Side-chain edits to a minibinder for a bacterial histidine kinase

The surface covered by the binder is made up of one face of a helix, the loop residues beside it and a small part of a strand. It is largely nonpolar, with a few polar groups among the hydrophobic ones. It belongs to a bacterial histidine kinase, of which the sequence here may be a single domain, and the binder is a helical protein of 66 residues. Every complex was modeled, so the structures and binding outcomes are predictions, not measurements.

Target sequence: MNKLKEFQSAKDVMSKKVILIDGMASAKEAVEIMRKEKVGALIVKKRHQQDACGIVNVHDFIKGVTLQDKTSEEVNVFEIMTKPVISVPANMDAKYVASLLTNVGIRMAPVEENGEYIGMISLSDLIIENLLF

Starting binder: MSKAIDETLKKELRKYKLEKFINLIKLGVKNKEAEPLKVILRYFKQAGVDEELIELIEKLIEAVKQ

Computed backbone of the complex, before any changes:
Amino acid sequence: MNKLKEFQSAKDVMSKKVILIDGMASAKEAVEIMRKEKVGALIVKKRHQQDACGIVNVHDFIKGVTLQDKTSEEVNVFEIMTKPVISVPANMDAKYVASLLTNVGIRMAPVEENGEYIGMISLSDLIIENLLF
Amino acid sequence: MSKAIDETLKKELRKYKLEKFINLIKLGVKNKEAEPLKVILRYFKQAGVDEELIELIEKLIEAVKQ
């Protein structure tokens, strides 16, 4: 019965590793953390309770550091991040997560449950793991 | 979605350079799926768009629940 119809939520597909960084960290520190933790994006911490989180990824470093002829030490994460970050609820159908990421033009989003980020979901994981059917 | 609602939506999204959301909104309405629309609403509130756009998305969410 359940074998013939299988629902996969964002929570079912997500990676549980969520790495946060302070917006005042340098781009160099951010890249070193991404390398060490083996993640494609970092969530940028809120400055206060009513603030929104941001996100920074490889494209942000290229656009905000490399193509600006700056050193990675002299650029802070908050200068190049995307804020607010687009998040998806844990119970969202993974198919609609794929549609959201594709139509908005982003590759990765945090998964939110009860006001907390419990994981990260990426377009590549969704395509490779879920669309090979 | 009616042609009038579609044109209003495009106009409002253009004000905030959020046109990239139009296809996702249309898809959610077509498929009667409130969940993608709720994600968009939350994002638009965080982005600080005006009440007219917020109310339009809320109206679409209510319409797909029927």
């Amino acid at each position: 019965m359940n074998k013939l119809k299988e629902f996969q939520s964002a929570k079912d597909v997500m990676s549980k590793k969520v790495i946060l960084i302070d917006g005042m960290a340098s781009a160099k520190e951010a890249v070193e953390i991404m390398r060490k933790e083996k993640v494609g994006a970092l969530i940028v911490k809120k400055r206060h309770q009513q603030d929104a989180c941001g996100i920074v990824n490889v494209h942000d470093f290229i656009k905000g550091v490399t193509l600006q002829d700056k050193t990675s030490e002299e650029v802070n994460v908050f200068e190049i991040m995307t804020k607010p970050v687009i998040s998806v609820p844990a119970n969202m159908d993974a198919k609609y997560v794929a549609s959201l990421l594709t139509n908005v033009g982003i590759r990765m989003a945090p998964v939110e449950e009860n006001g907390e980020y419990i994981g990260m979901i990426s377009l590549s994981d969704l395509i490779i793991e879920n669309l090979l059917f | 979605m009616s042609k009038a609602i579609d044109e209003t939506l495009k106009k409002e999204l253009r004000k905030y350079k959020l046109e990239k959301f139009i296809n996702l909104i249309k898809l959610g309405v077509k498929n009667k799926e409130a969940e993608p629309l709720k994600v968009i609403l939350r994002y638009f509130k965080q982005a600080g768009v005006d009440e007219e756009l917020i109310e339009l998305i809320e109206k679409l969410i209510e319409a797909v629940k029927q």

At the start, the binder's second helix placed Lys20 against target Val104, Phe21 against Ile86 and Val104, and Leu24 against Ser99 and Leu100. Glu33, in the binder loop that follows, packed against target Tyr96 and hydrogen-bonded to it. On the third helix, Pro36 also touched Tyr96, Glu35 met target Met92, and Val39 lay against Pro89, Met92 and Leu100. Binder Arg42 hydrogen-bonded to target Ser87 and formed a salt bridge with Glu112. Binder Tyr43 covered target Pro84 and Ile86, and Gln46 added a contact with Pro84. Each candidate carried a pair of binder edits and was compared with the current lead, which was initially this design.

The first candidate, N31F with E33D, was predicted to weaken binding. Binder Asn31, late in the second helix, had made no steady contact, whereas Glu33 had hydrogen-bonded to target Tyr96. Aspartate keeps the charge but is a carbon shorter and may have fallen short of the tyrosine, while phenylalanine added bulk nearby. The complex could not be modeled with confidence, so neither explanation could be checked, and the starting design stayed.

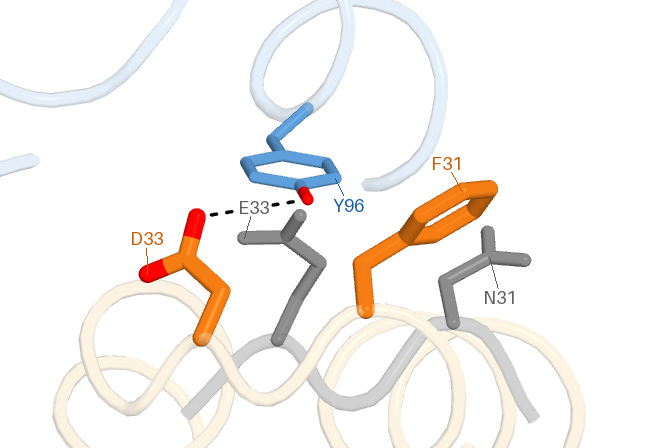
Binder edits E33D and N31F near target Tyr96, with old side chains in gray, new ones in orange and target residues in blue. These views use one predicted model apiece and draw its polar contacts as dashes; the text follows the consensus of the predictions, so the two can differ.

E33Q with P36L was predicted to strengthen binding. Binder Gln33 still lay against target Tyr96, though without the hydrogen bond. Where Pro36 had touched Tyr96, the longer leucine reached target Met92 and Leu100, both natural partners for a hydrocarbon side chain. Binder Leu27 also gained contact with Tyr96, while Val39 lost Leu100. Better nonpolar burial is a plausible cause, although the two edits were not separated. This candidate became the current lead.

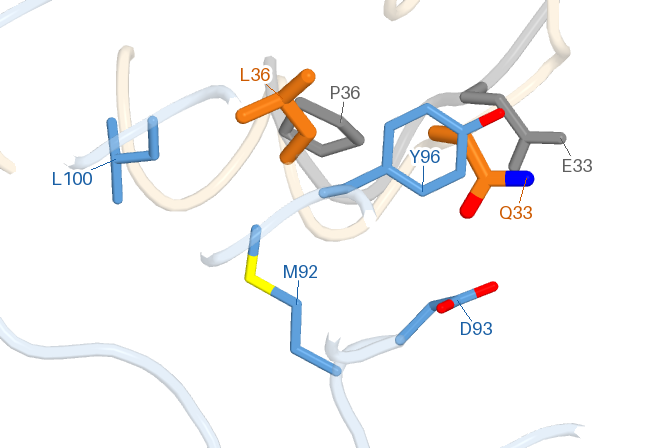
Binder edits P36L and E33Q with target Met92, Tyr96 and Leu100.

Predicted binding was essentially unchanged by E35F with V39L, both in the third helix. Binder Glu35 had only grazed target Pro89, Asn91 and Met92, and the phenylalanine settled against Tyr96. Leu39 kept valine's contact with Pro89 and added Met92 and Leu100. However, binder Leu24 lost target Ser99, Leu27 lost Tyr96 and Leu36 lost Met92. The larger side chains seem to have redistributed the packing without improving it, and they were not kept.

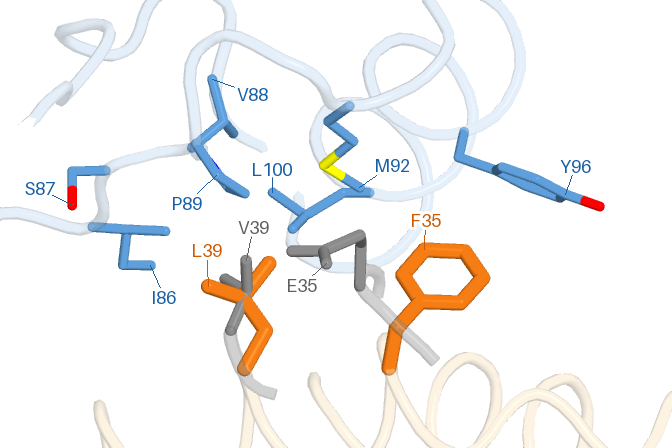
Binder edits V39L and E35F with target Pro89, Met92, Tyr96 and Leu100.

Q33E with L36A was computed to be strongly unfavorable. The first edit restored the original glutamate at the loop position beside target Tyr96. The second cut the leucine that had covered Met92 and Leu100 down to a methyl group. No reliable binding geometry emerged. The starting design had formed a complex with Glu33, which casts suspicion on the small Ala36 without proving it responsible.

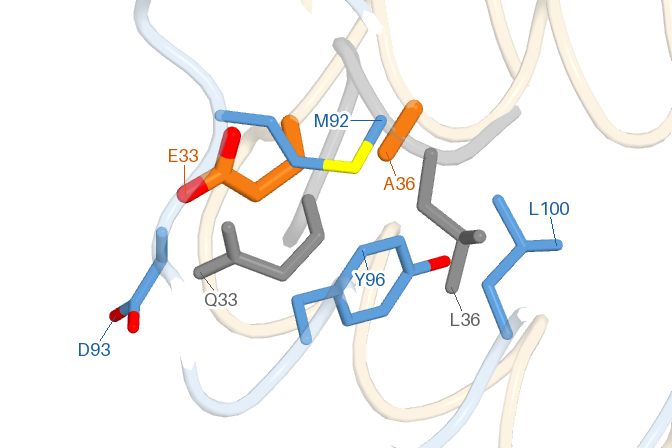
Binder edits L36A and Q33E with target Met92, Tyr96 and Leu100.

Pairing L24F with R42P was predicted to diminish binding sharply. In the current lead, binder Leu24 sat against Ser99, Leu100 and Asn103 on the target helix, and Arg42 bonded to Ser87 and Glu112. Proline can make neither of those side-chain interactions and tends to disrupt a helix, while a phenyl ring may have been too broad for position 24. Either could explain why the binder's placement became uncertain.

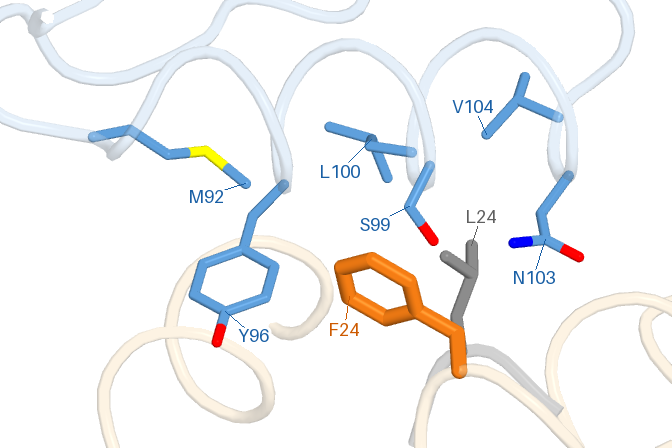
Binder edit L24F with target Ser99, Leu100, Asn103 and Val104.

At the same positions, L24H with R42Y was also predicted to weaken binding greatly, and it yielded no dependable complex. Histidine put a polar ring where leucine had met target Leu100. Tyrosine suits a helix better than proline does, but it has no positive charge to offer target Glu112. With both contacts altered again, their shares of the loss remained unknown.

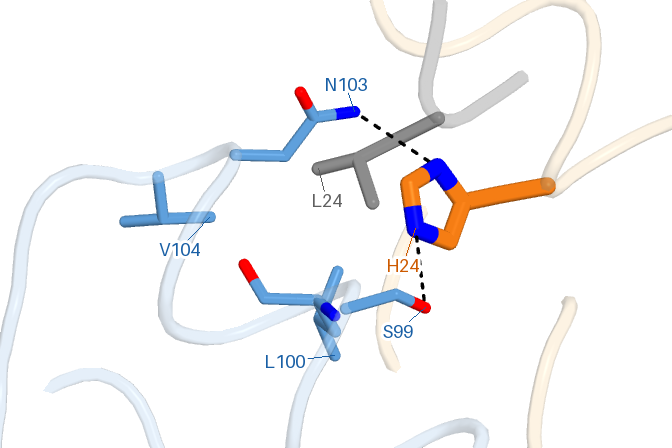
Binder edit L24H with target Ser99, Leu100, Asn103 and Val104.

The next candidate combined V39I and Y43R and was computed to be highly unfavorable. Binder Val39 had rested on target Pro89, and Tyr43, one helical turn later, on Pro84 and Ile86. Isoleucine adds only one carbon, whereas arginine replaces a flat ring with a flexible, charged chain over nonpolar residues. That makes Y43R the likelier cause on chemical grounds, but there was no trustworthy model to inspect.

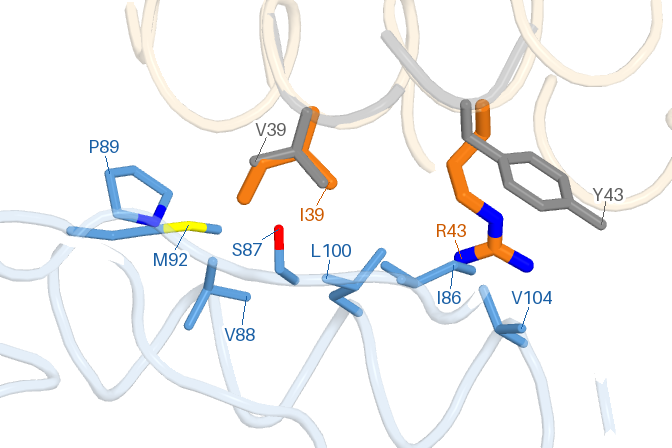
Binder edits V39I and Y43R, laid onto the earlier design's pose, with target Ile86, Pro89 and Met92.

A large drop in binding was predicted for Q33F with E35N. Binder Gln33 had leaned on target Tyr96, and Glu35 had been at the fringe of the interface near Pro89, Asn91 and Met92. Two aromatic rings can pack well, but only if the backbone presents them suitably, and this loop may not have done so. Asparagine also favors a helix less than glutamate does. These remain guesses, since the binder found no well-defined position.

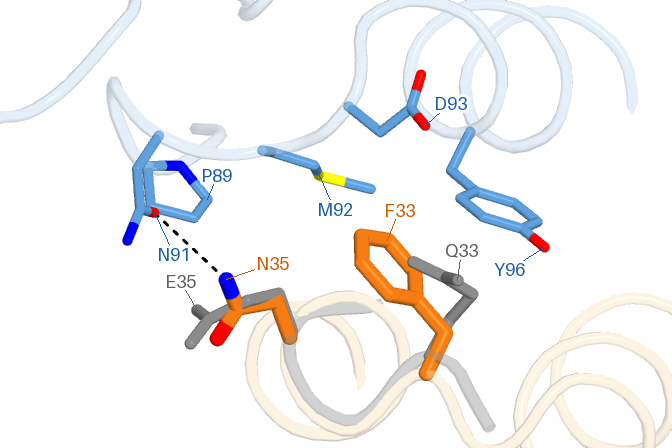
Binder edits Q33F and E35N with target Pro89, Asn91, Met92 and Tyr96.

F21M with L27F, both in the second helix, was predicted to diminish binding severely. Binder Phe21 had been in contact with target Val104, and Leu27 with Tyr96. The edits exchanged a rigid ring for a flexible chain at one site and introduced a ring at the other. The modeled complex was unreliable even though both positions stayed hydrophobic, which suggests that shape mattered as well.

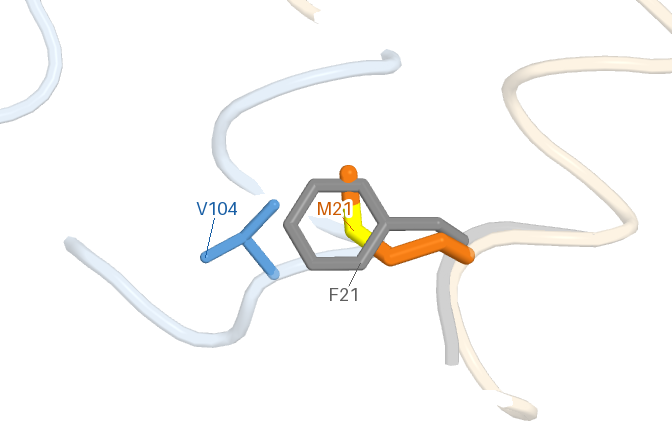
Binder edit F21M, laid onto the earlier design's pose, with target Val104.

L24I with K32R was predicted to boost binding substantially. Binder Ile24 touched the same target residues as leucine had: Ser99, Leu100 and Asn103. Loop residue 32 made no steady contact as either lysine or arginine. A new hydrogen bond appeared elsewhere, between binder Asn31 and target Tyr96. Isoleucine branches closer to the backbone and may have seated the helix a little differently, but the contacts do not fully explain so large a gain or show which edit produced it. Both were carried forward in the current lead.

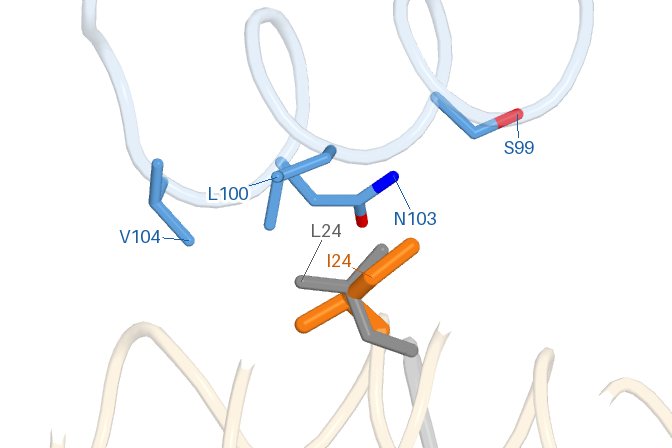
Binder edit L24I with target Ser99, Leu100, Asn103 and Val104.

V39T with Y43I was computed to be unfavorable. Binder Val39 now lay against target Pro89 and Met92, and threonine met Met92 and Leu100 instead, bringing a hydroxyl into nonpolar surroundings. Ile43 retained target Ile86 but lacked the tyrosine's contact with Pro84. Binder Phe21 exchanged Ile86 for Asn103, Lys20 lost Val104, and Leu36 gained Tyr96. Thinner coverage of the target's loop prolines may have contributed to the decline.

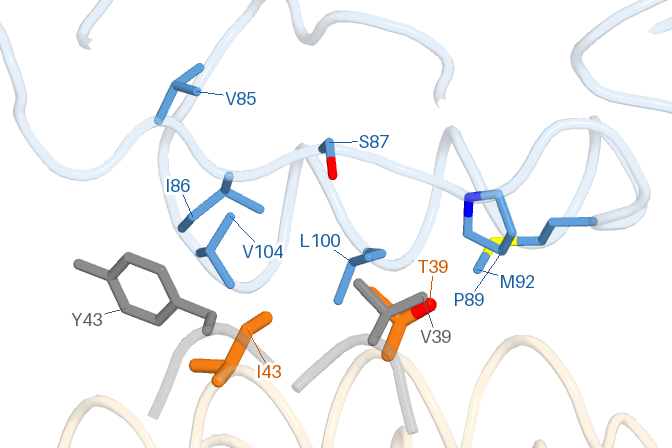
Binder edits V39T and Y43I with target Ile86, Pro89, Met92 and Leu100.

With L27Y and V39G, binding was predicted to weaken markedly. Binder Leu27 had only brushed target Ser99, whereas the tyrosine packed against Met92, Asp93 and Tyr96 and hydrogen-bonded to the Asp93 backbone. Glycine, which has no side chain and favors helices poorly, gave up valine's hold on Pro89 and Met92. The binder shifted: Lys20 moved from target Val104 to hydrogen bonds with Asn103, Phe21 lost Ile86, and Ile24 lost Ser99. The new contacts apparently did not compensate for the disturbed packing.

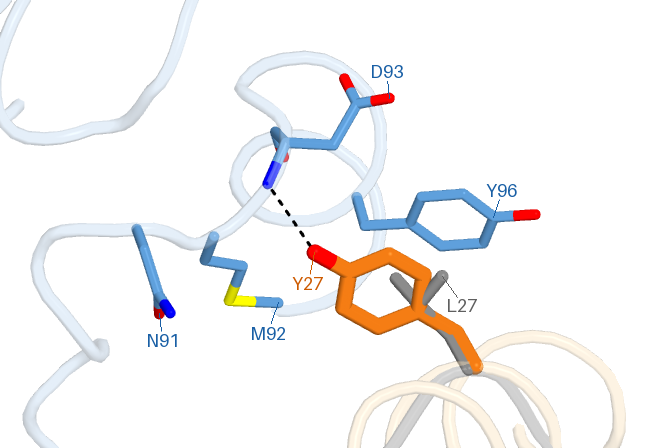
Binder edit L27Y, with the old binder laid onto the new pose, beside target Met92, Asp93 and Tyr96.

I24N with Q33F was computed to be very unfavorable and left the docking unresolved. Asparagine put a polar amide where binder Ile24 had covered target Ser99, Leu100 and Asn103, and burying an amide is costly unless it finds hydrogen-bond partners. Phenylalanine again replaced the glutamine beside target Tyr96. Both candidates with Phe33 had fared badly, though each carried another edit that could have been responsible.

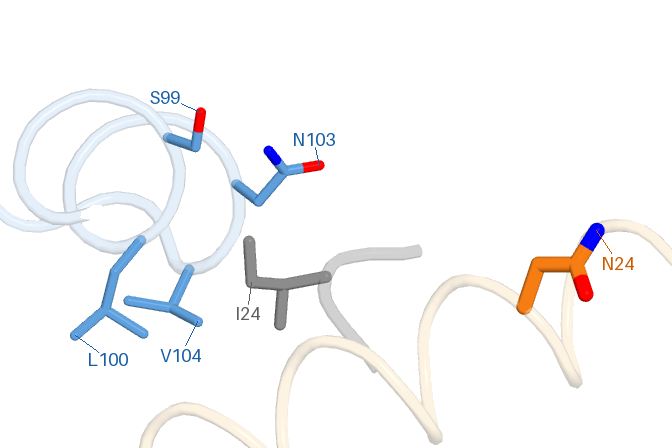
Binder edit I24N, laid onto the earlier design's pose, with target Ser99, Leu100 and Asn103.

V39S together with R42Y was predicted to diminish binding considerably. Binder Ser39 hydrogen-bonded to the backbone of target Ser87 but abandoned valine's contacts with Pro89 and Met92. Tyr42 scarcely reached Ser87, and the salt bridge with Glu112 was gone. Binder Phe21 also lost Ile86 and Asn31 lost its hydrogen bond to Tyr96, although Leu36 gained contact with that ring. A new hydrogen bond seems to have been a poor exchange for nonpolar packing and a charge pair.

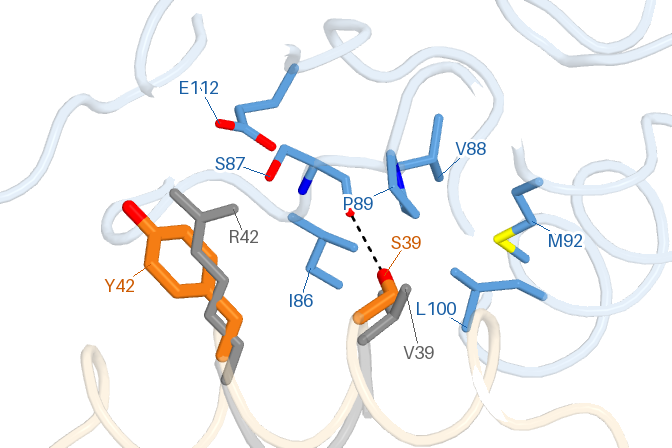
Binder edits V39S and R42Y with target Ser87, Pro89, Met92 and Glu112.

For I24V with N31D, the computed effect was about neutral. The smaller binder Val24 kept target Leu100 and Asn103 and lost Ser99. Asp31, nearly the same shape as asparagine, preserved both the packing and the hydrogen bond with target Tyr96. Each edit may have been tolerated, or a gain from one may have offset a loss from the other. The current lead was retained.

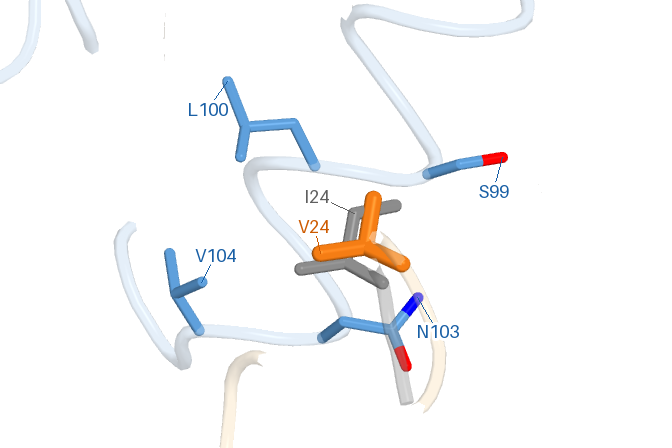
Binder edit I24V with target Ser99, Leu100 and Asn103.

I24L with E35H was predicted to weaken binding by a wide margin. The restored Leu24 met the same target residues as isoleucine. Binder Glu35 had made only slight contact with target Met92, while histidine packed against Pro89, Asn91 and Met92 and hydrogen-bonded to Asn91. Farther away, binder Lys20 lost Val104 and Phe21 lost Ile86. The result fits a preference for isoleucine at position 24, but His35 could equally have unsettled the interface.

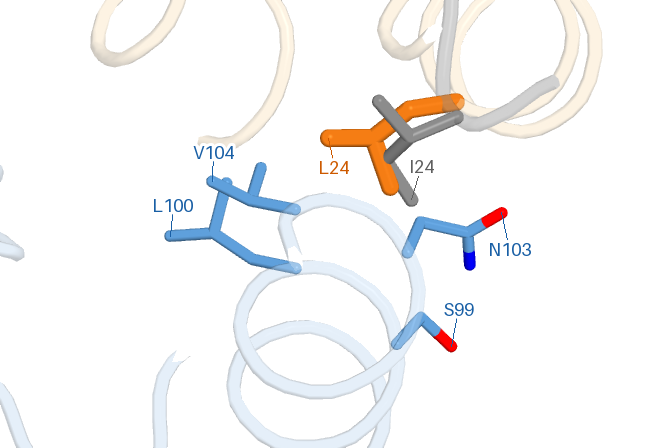
Binder edit I24L with target Ser99, Leu100, Asn103 and Val104.

The combination of F21I and V39R was computed to be deeply unfavorable, with no credible arrangement of the two proteins. Binder Phe21 had spanned target Ile86 and Val104, which the shorter isoleucine may have been unable to do. Arginine placed a long, charged side chain where Val39 had fitted against Pro89 and Met92. Both edits plausibly damaged hydrophobic contacts.

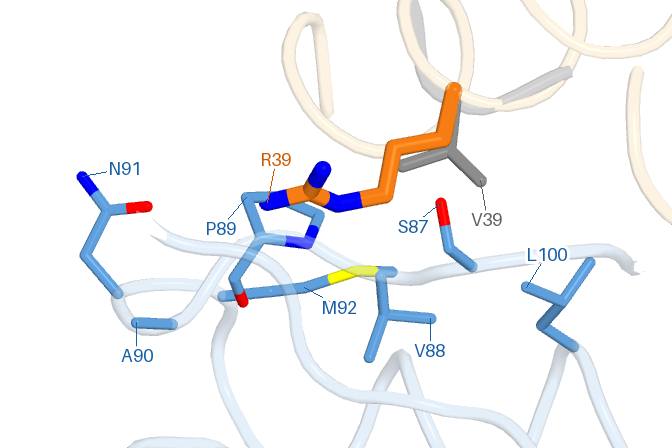
Binder edit V39R, laid onto the earlier design's pose, with target Pro89, Met92 and Leu100.

I24M with L27I was predicted to diminish binding steeply. Binder Met24 still touched target Ser99, Leu100 and Asn103, and Ile27 packed against Tyr96 where leucine had merely skimmed Ser99. These contacts do not account for the loss. One possibility is that flexible, unbranched methionine held the helix in place less precisely than isoleucine.

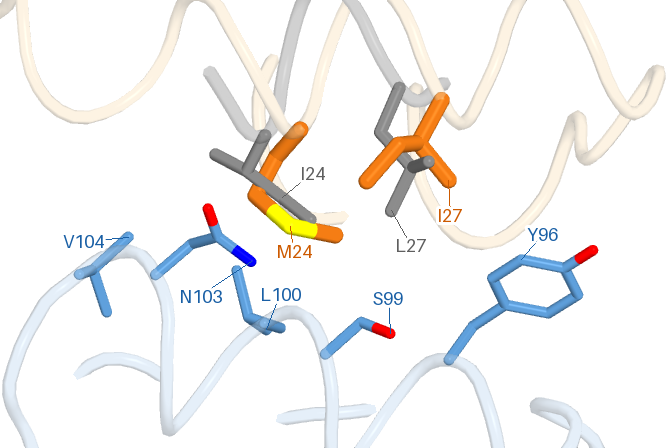
Binder edits I24M and L27I with target Tyr96, Ser99, Leu100 and Asn103.

L27I with N31D was predicted to boost binding. Binder Ile27 again replaced a glancing contact at target Ser99 with packing against Tyr96. One turn along the helix, Asp31 kept asparagine's packing and hydrogen bond to the same tyrosine. A carboxylate is a good acceptor for a tyrosine hydroxyl, so the pair may have satisfied both the ring and its polar tip. Neither edit was tested alone, but this result points toward Met24 as the liability in the preceding candidate. Both edits were kept.

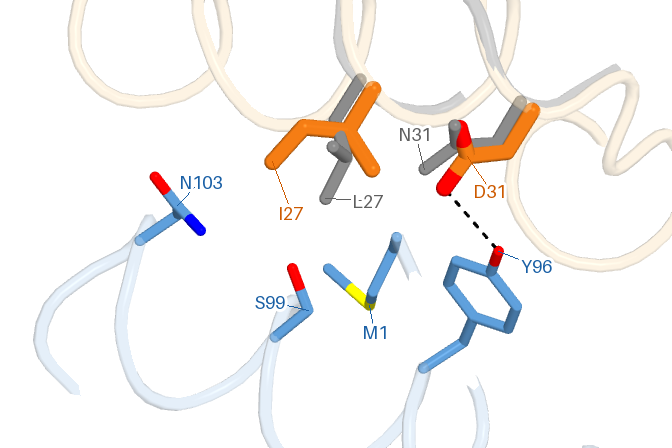
Binder edits L27I and N31D with target Tyr96, Ser99 and Asn103.

That candidate was the best overall, with a confidently modeled interface and predicted binding far stronger than the starting design's. It carried L24I, L27I, N31D, K32R, E33Q and P36L.

Final binder: MSKAIDETLKKELRKYKLEKFINIIKIGVKDRQAELLKVILRYFKQAGVDEELIELIEKLIEAVKQ

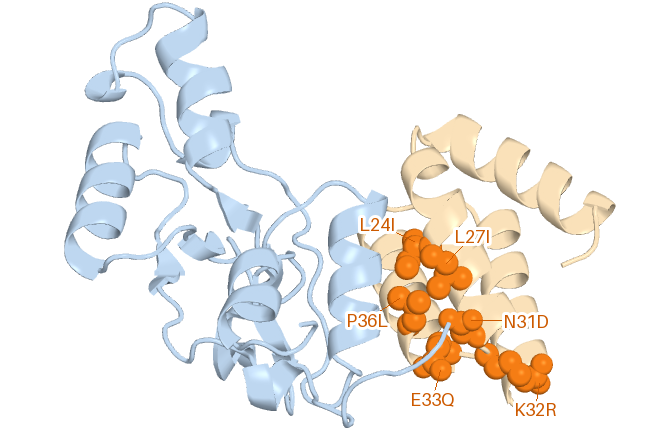
The whole final complex, with the target in pale blue, the binder in pale orange and the side chains that differ from the start as orange spheres.

For this target, the predictions favor compact hydrophobic side chains through the middle of the interface: binder Ile24 against target Ser99, Leu100 and Asn103, Leu36 against Met92 and Leu100, and Val39 against Pro89. They favor surrounding target Tyr96 with Ile27, Gln33 and a short hydrogen-bonding residue such as Asp31. The best designs also kept aromatic rings at binder position 21, over target Ile86 and Val104, and at position 43, over Pro84 and Ile86. Binder Arg42 supplied the positive charge for target Glu112, while Lys20 and Gln46 covered the edges at Val104 and Pro84.

Because the edits came in pairs, the cautions apply most firmly to the combinations tested. The predictions disfavored candidates with aromatic, polar or methionine side chains at binder position 24, rings at 27 or 33, alanine at 36, or glycine, polar or charged residues at 39. The same was true of those that replaced Phe21, Arg42 or Tyr43. Extra contacts from position 35 brought no predicted benefit, and on this surface a new contact is best weighed against the packing lost elsewhere.